The site on this target, a TetR-like C-terminal domain-containing protein from Bacillales, is a largely helical surface where aromatic and aliphatic side chains lie beside acidic ones. A binder has to cover the nonpolar patches without burying charges unpaired. Here the binder is a nanobody, numbered sequentially along its chain. All structures are models, and every verdict on binding comes from a prediction, not a measurement.

Target sequence: MLSSKGAPTFRTSFLTFVIEELEADVVTTTGLNEGLSHEIVLRFFGAAIVEIVEAWITGGLTEPAEVVARQMGSLLDRNL

Starting nanobody: EVQLVESGGGLVQPGGSLRLSCAASGVTSSTAITGWFRQAPGKGREFVATHRTPNDPARTNYADSVKGRFTISRDNAGNSVYLQMNSLRAEDTAVYYCLFFLLSSGKGYYISLYWGQGTQVTVSS

Predicted complex (target, then binder):
């Protein structure tokens, strides 16, 4: 977990970035997430990615960065 | 493969300035968010600044403790990110790390996450 100094700013900045990058490609009119709110889906996955990155930065996840990044990508691929 | 190398650390007196660099070899002009973090001895890692590539001033943010003194920027000719540190104080003494996060979508989701080895900044009279 990050030091309490600056953690909210980091989380907000990172979350905004992730939501913006996912926004155009998340589909809720067909497929796995048909009928779900586009905003709820974006916030769900965005928050999850930010939490995983924060855990990795603080040492709560000990896997190499490449493994963490690959598994986050796989989670998106399997669920979006 | 992307590699991050931080440099520019050193010993400086209070009130002085340093410019840190983070060279990211292997990164092209993909959209990325970068962060500078620091860790003082015996303390947890502290967020310092974020910068979005391509450069977007509305997406550049600083921790309150450094706002107005530190400026993050990017080399337009390359994949280097800089942290200009002015009006340095003893409490800025730490190892400074940069982090790159890339998220690519469209034909599948690709995430890249990189963390450098750090560069020491010591502010002491």
């Amino acid at each position: 977990m990050l030091s309490s100094k600056g953690a909210p700013t980091f989380r907000t900045s990172f979350l905004t970035f992730v939501i913006e990058e996912l926004e155009a490609d998340v589909v809720t009119t067909t497929g796995l997430n048909e009928g779900l709110s586009h905003e709820i889906v974006l916030r769900f996955f965005g928050a999850a990615i930010v939490e995983i990155v924060e855990a990795w930065i603080t040492g709560g996840l000990t896997e190499p960065a490449e493994v963490v990044a690959r598994q986050m990508g796989s989670l998106l691929d399997r669920n979006l | 493969e992307v590699q991050l190398v931080e440099s520019g650390g050193g010993l400086v007196q209070p009130g002085g300035s340093l410019r840190l660099s983070c060279a990211a070899s292997g990164v092209t002009s993909s959209t990325a968010i970068t962060g500078w973090f620091r860790q003082a001895p015996g303390k947890g890692r502290e967020f310092v600044a974020t910068h979005r590539t391509p450069n977007d001033p509305a997406r550049t943010n600083y921790a309150d403790s450094v706002k107005g003194r530190f400026t993050i920027s990017r080399d337009n000719a390359g994949n280097s990110v800089y942290l200009q540190m002015n009006s340095l104080r003893a409490e800025d003494t730490a190892v400074y790390y940069c982090l790159f996060f890339l998220l690519s979508s469209g034909k599948g989701y690709y995430i890249s996450l990189y963390w450098g080895q750090g560069t020491q900044v010591t502010v002491s009279s």

Each candidate is built from the reference, the best design so far, and compared with it. Target residues are labelled as such; all others belong to the binder.

## Candidate 1

How does L99V/S105K/Y109K/L113M, all in CDR3, compare with the starting design?

Result: Predicted binding is far weaker. Y109 lies against target L22, L76, D77 and L80, whereas K109 trades that patch for a salt bridge to target D25. V99 and K105 lose steady contact. M113 reaches more of the target, but the net loss suggests that ring packing at 109 is hard to replace.

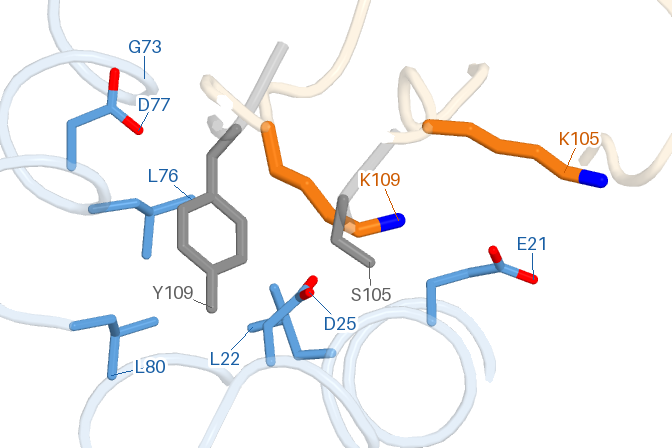
Y109K and S105K near target L22, D25, L76 and D77, with old side chains gray, new ones orange and target residues blue. Here and below, any dashes link polar atoms that lie close in one sampled model; the description keeps to bonds found in a majority of the models.

## Candidate 2

What does F101Y/S105G/S112T/L113F do to CDR3?

Result: It underperforms badly in silico, and the binder cannot be placed reliably. In the reference, F101 sits among target F14, F17, V18, I49 and V53. A hydroxyl may be unwelcome in such nonpolar surroundings, though no new contacts are available to check this.

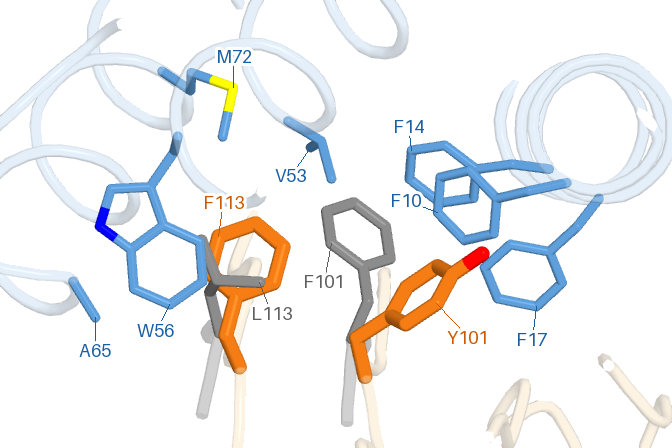
F101Y and L113F with target F14, F17, V53 and W56.

## Candidate 3

How does CDR3 respond to L103D/G108Y/S112G/L113Y?

Result: Computed binding goes down sharply, again without a trustworthy complex. L103 normally rests on target V18, E21 and L22. Aspartate would remove that hydrophobic contact and bring like charges together, one possible cause among these substitutions.

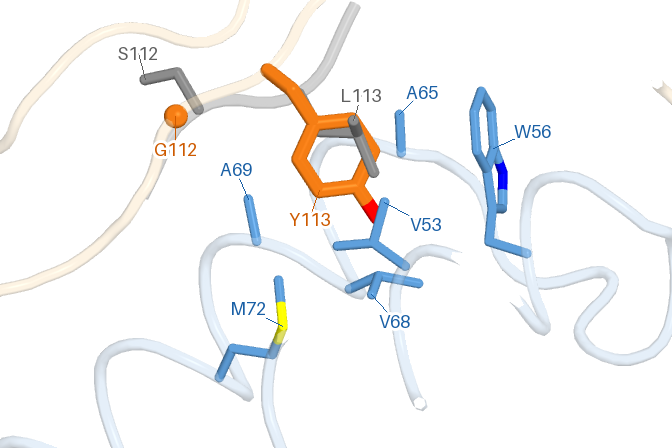
L113Y and S112G beside target W56, A65 and A69.

## Candidate 4

What follows from R52S/F101W/S105D/S112R, spanning CDR2 and CDR3?

Result: The set is predicted to be strongly deleterious, and its binding geometry is uncertain. Serine cannot reproduce the salt bridges from R52 to target E20 and E21. W101 may crowd its pocket, and D105 may repel target D25.

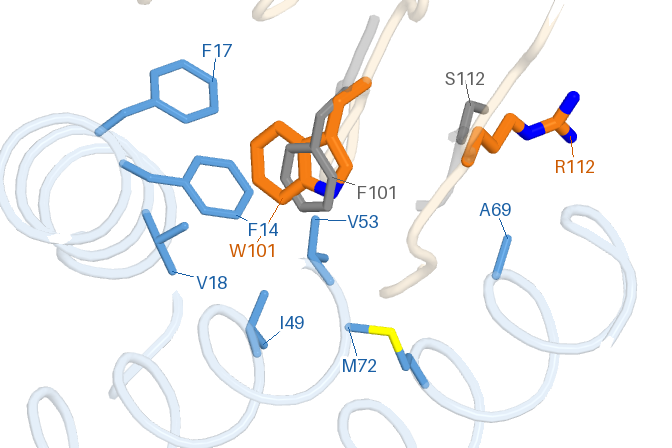
F101W and S112R with target F14, F17, I49 and A69.

## Candidate 5

Is R52T/L99P an improvement on the reference?

Result: Predicted binding is much weaker. T52 touches target S13 and F17 but forms no salt bridges, and P99 loses the contact with target I57. Proline also restricts the backbone and could distort the base of CDR3, which would fit F101 and L103 both leaving target V18.

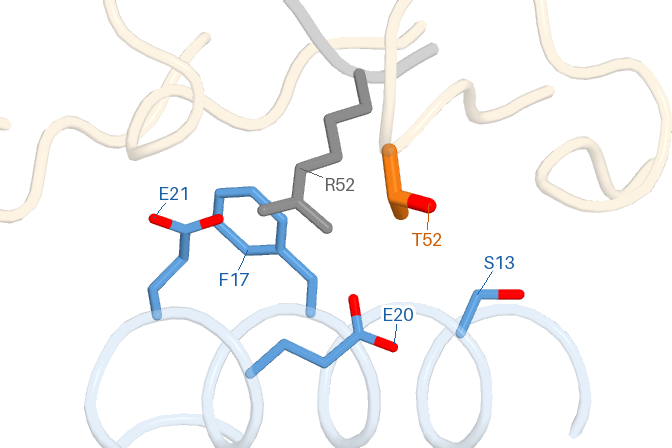
R52T near target S13, F17, E20 and E21.

## Candidate 6

What happens with T31R/Y109W, in CDR1 and CDR3?

Result: This pair outperforms the reference in silico and replaces it. Position 31 exchanges packing on target F17 for a salt bridge to target E21, which R52 relinquishes. W109 keeps the tyrosine's contacts, including the backbone hydrogen bond to target D77, and extends over target D25 and V26. Either the new charge pair or the broader ring could be responsible.

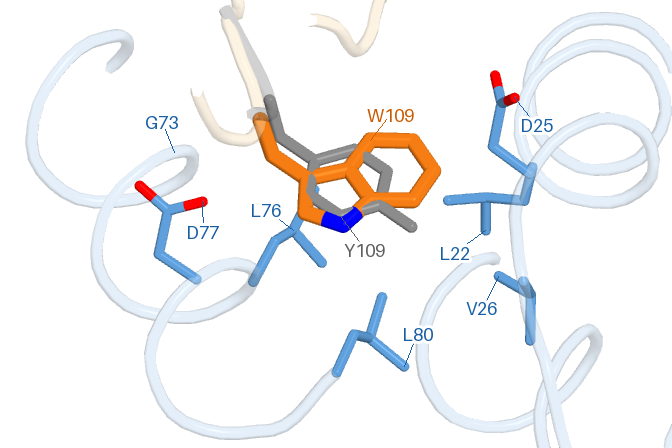
Y109W among target L22, D25, V26, L76, D77 and L80.

## Candidate 7

How does L103V/L113F, one smaller side chain and one larger, fare?

Result: Computed binding goes down. The shorter V103 still meets target E21 but no longer reaches target L22. F113 adds target V68, A69 and M72, yet F101 loses target I49 and the framework sheds contacts too. Extra bulk at one spot may disturb the fit elsewhere.

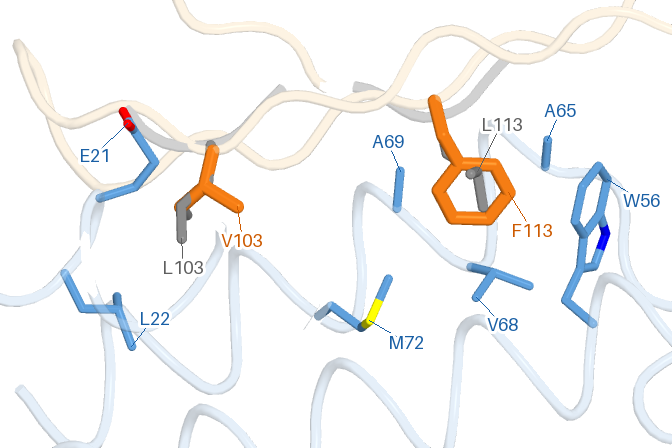
L113F and L103V with target E21, L22, W56 and M72.

## Candidate 8

What is the effect of I33L/R52Y/S105R/W109Y, across all three CDRs?

Result: Predicted binding is weaker. L33 loses target S13, and Y109 gives up target V26. Y52 drops the salt bridge to target E20 for a hydrogen bond to target E21, while R105 pairs with target D25. The new polar contacts apparently do not make up for the losses.

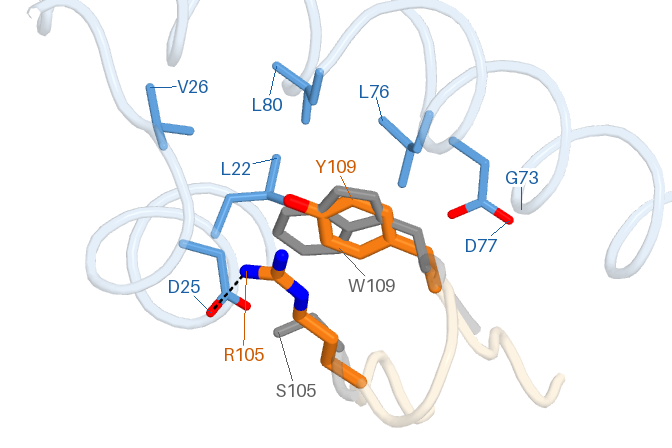
W109Y and S105R near target L22, D25, V26 and D77.

## Candidate 9

Does T50A/F101I help or hurt?

Result: It is predicted to be highly deleterious, and the binder shifts on the target. Of the phenylalanine's partners, I101 retains only target F14, while A50 leaves target F10. Together with the tyrosine and tryptophan variants, this suggests a pocket suited to phenylalanine's shape, although position 101 never changes alone.

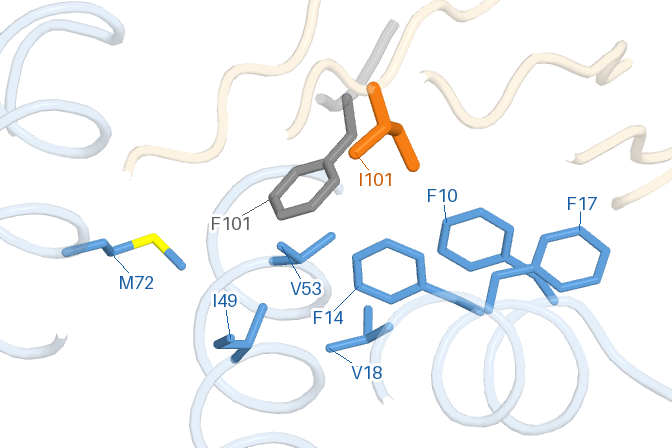
F101I amid target F14, F17, V18, I49 and V53.

## Candidate 10

How does S112A/L113T, late in CDR3, compare?

Result: It underperforms in silico. Like the serine before it, A112 only grazes target A69, and T113 keeps the leucine's partners, target W56 and A65. The contacts explain little, though a small polar threonine may cover this nonpolar patch less well.

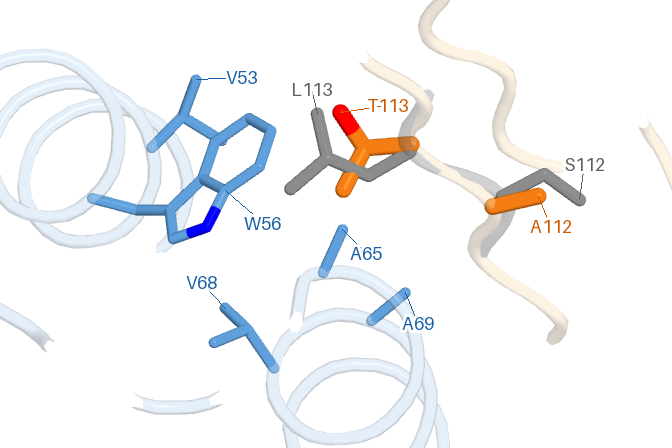
L113T and S112A beside target W56, A65 and A69.

## Candidate 11

What do the aromatic substitutions I33F/R52Y, in CDR1 and CDR2, bring?

Result: Computed binding goes up, and this becomes the reference. F33 adds target F10 to the isoleucine's contacts with target S13, F14 and F17. Y52 forfeits the salt bridge to target E20 but lies along target S13, T16 and F17. Rings plausibly suit this phenylalanine-rich helix. R52Y also appears in the weaker-ranked candidate 8, so its own contribution is unresolved.

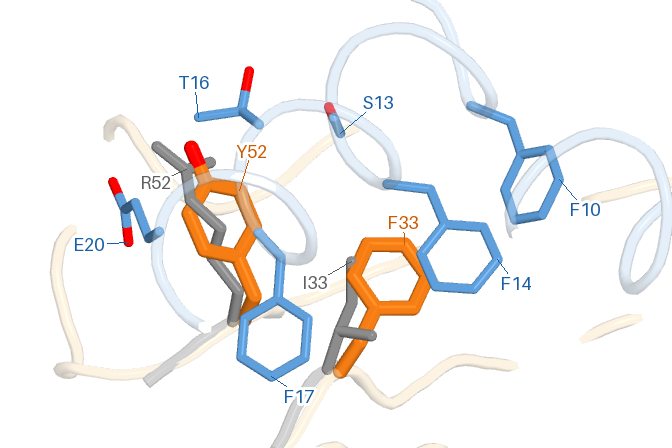
I33F and R52Y against target F10, S13, F14, T16 and F17.

## Candidate 12

What comes of trimming side chains with F33L/I111V?

Result: The pair is predicted to be deleterious. L33 withdraws from target F10 and S13. V111 holds target A69 and M72 but falls short of target I49 and L76. Both remain hydrophobic, so lost reach is a likely explanation.

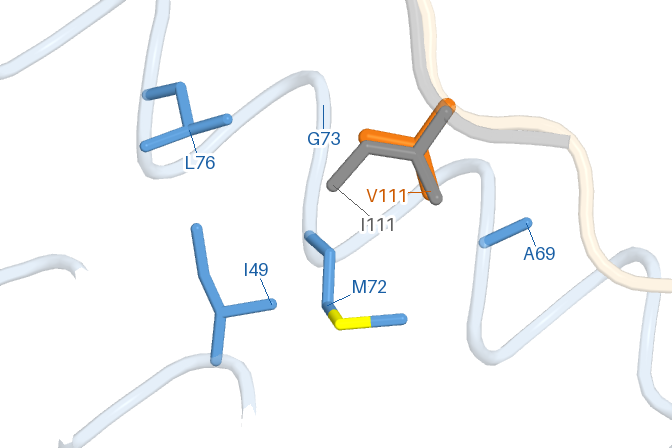
I111V near target I49, A69, M72 and L76.

## Candidate 13

How do the added charges of P54R/S112D play out?

Result: The change is predicted to be neutral and is not kept. In CDR2, P54 has no lasting contact, whereas R54 forms a salt bridge to target E21 and a hydrogen bond to the backbone of target E20. D112 stays peripheral, and I111 loses target I49. A new salt bridge does not guarantee a net gain.

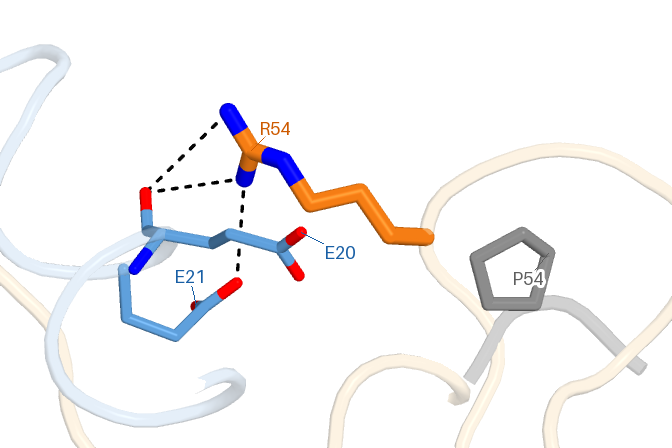
P54R beside target E20 and E21.

## Candidate 14

Where does F33K/W109Y leave the interface?

Result: Predicted binding is far weaker. K33 donates a hydrogen bond to target S13 but loses target F10, and it puts a charge against target F14 and F17, which is probably costly. Y109 again misses target V26.

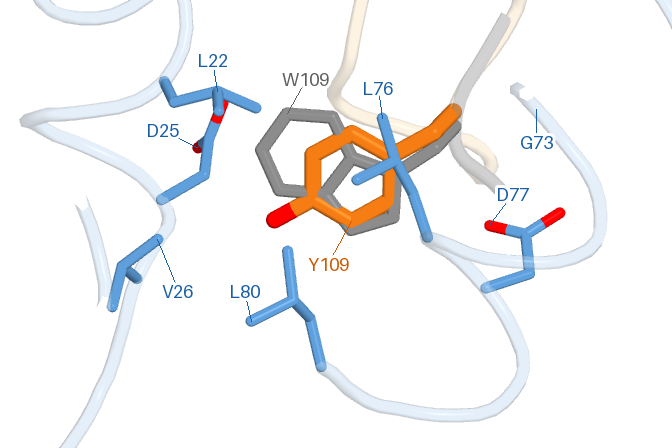
W109Y with target L22, V26, L76 and L80.

## Candidate 15

What does A58V/K107G, in CDR2 and CDR3, change?

Result: Computed binding holds level, and the reference stands. Neither position engages the target consistently before or after, which fits the lack of effect.

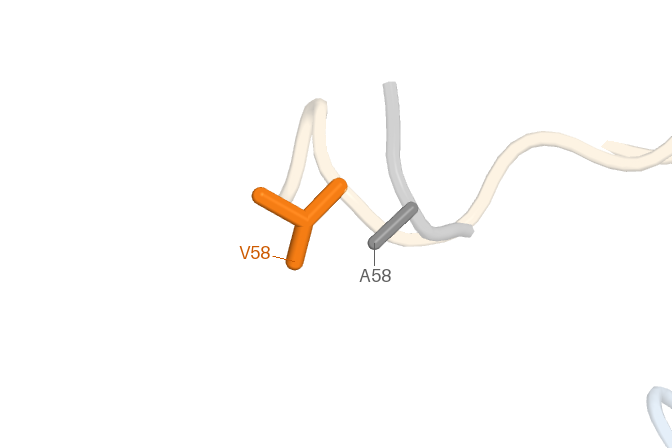
A58V, with no target residue close enough to draw.

## Candidate 16

How does T53K/S105H fare near the target's acidic residues?

Result: It performs about as well as the reference in silico and is set aside. K53 turns a marginal contact into a salt bridge with target E20. H105 still leans on target D25 but lacks the serine's hydrogen bond, and I111 loses target I49. These changes may cancel, or each may matter little.

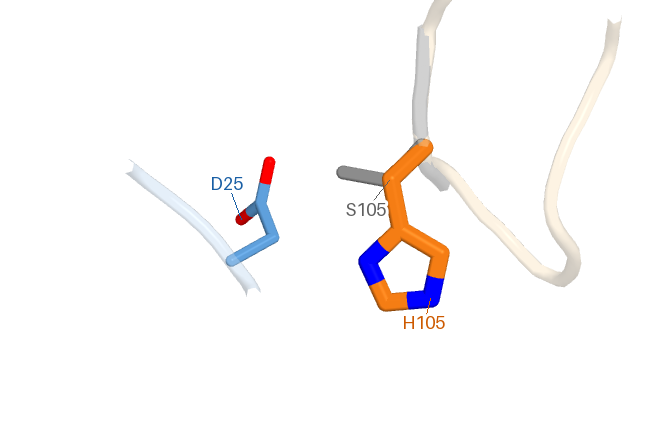
S105H next to target D25.

## Candidate 17

What is the outcome of S112R/L113V?

Result: Computed binding goes down steeply. R112 hardly meets the target, and V113 keeps target W56 and A65 while adding target A69, so local contacts do not account for the drop. Both F101 and I111 lose target I49, hinting that CDR3 sits differently.

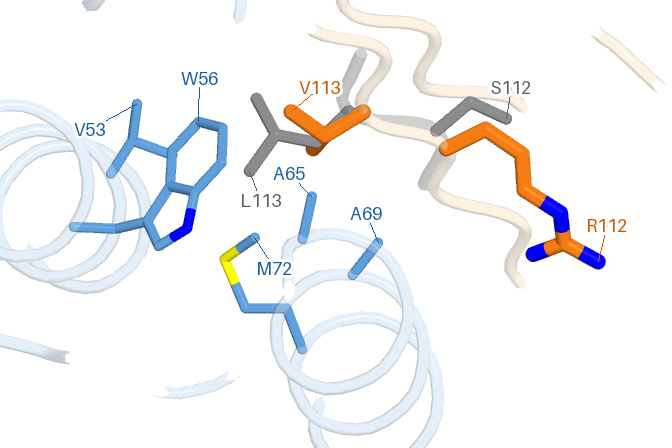
L113V and S112R near target W56, A65 and A69.

## Candidate 18

What does P54R/A58V/L102S/S105R do in CDR2 and CDR3?

Result: The combination is predicted to be beneficial and becomes the reference. R54 again engages target E20 and E21, and R105 rests on target D25 without the serine's hydrogen bond. V58 and S102, like their predecessors, make no steady contact, while I111 loses target I49 and L76. Added positive charge may suit this acidic edge, but P54R and A58V each appear in neutral candidates, and no substitution can be singled out.

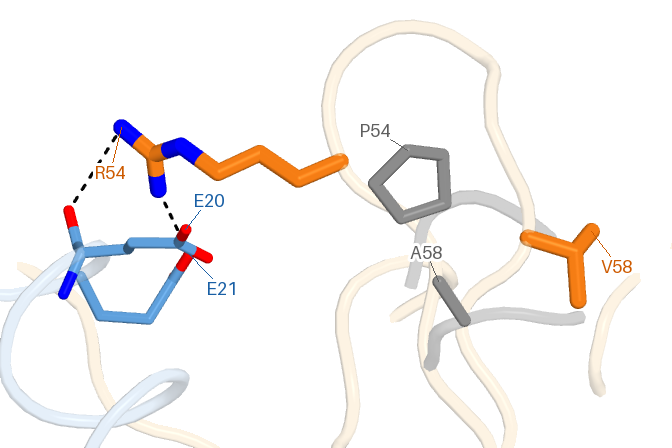
P54R and A58V, with target E20 and E21.

## Candidate 19

Does A32L/Y52F, in CDR1 and CDR2, alter the prediction?

Result: Predicted binding is essentially unchanged, so the reference stays. L32, like the alanine, only brushes target F17. F52 keeps the tyrosine's contact with target F17 and adds target T16, suggesting that the hydroxyl is dispensable here.

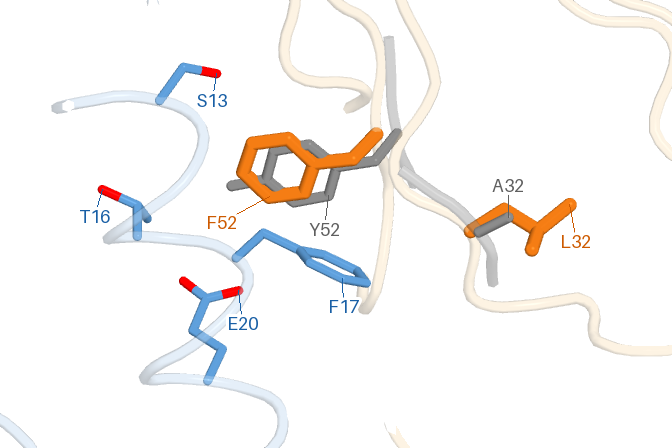
Y52F and A32L near target S13, T16 and F17.

## The best design and its lessons

Candidate 18 is the best overall, with a confidently modelled interface and far stronger predicted binding than the start. It carries T31R/I33F/R52Y/P54R/A58V/L102S/S105R/Y109W.

Final nanobody: EVQLVESGGGLVQPGGSLRLSCAASGVTSSRAFTGWFRQAPGKGREFVATHYTRNDPVRTNYADSVKGRFTISRDNAGNSVYLQMNSLRAEDTAVYYCLFFSLSRGKGWYISLYWGQGTQVTVSS

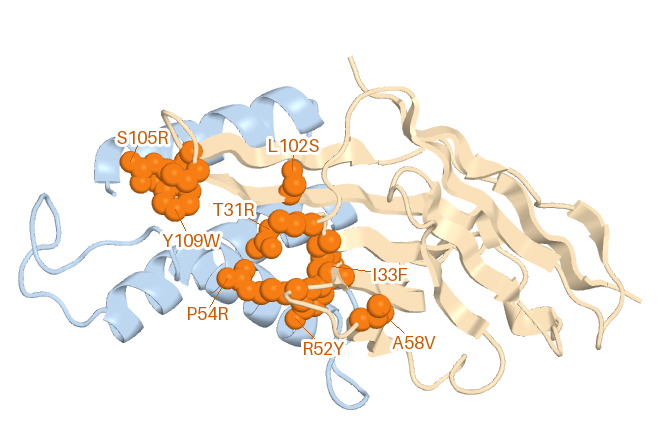
The final complex, with the target pale blue, the binder pale orange and side chains that differ from the start as orange spheres.

Because substitutions always come in groups, preferences at single positions are inferences. The predictions favor a hydrophobic, largely aromatic core: phenylalanine at 101 against target F14, F17, I49 and V53, phenylalanine at 33 reaching target F10, a ring at 52 on target F17, and tryptophan at 109 across target L22, V26, L76 and L80. Around it they favor keeping L99, L103, I111 and L113. Framework residues F37, F47 and W115, never varied, complete the modelled cover of target F10, W56 and I57.

Along the acidic edge of target E20, E21 and D25, the favored design places arginines at 31, 54, 59 and 105, although extra salt bridges do not reliably raise predicted binding. The predictions argue against charges at packing positions 33, 103 and 109, shorter side chains at 99, 103 and 111, and any of the tested replacements for F101 or L113, even those that touch more of the target.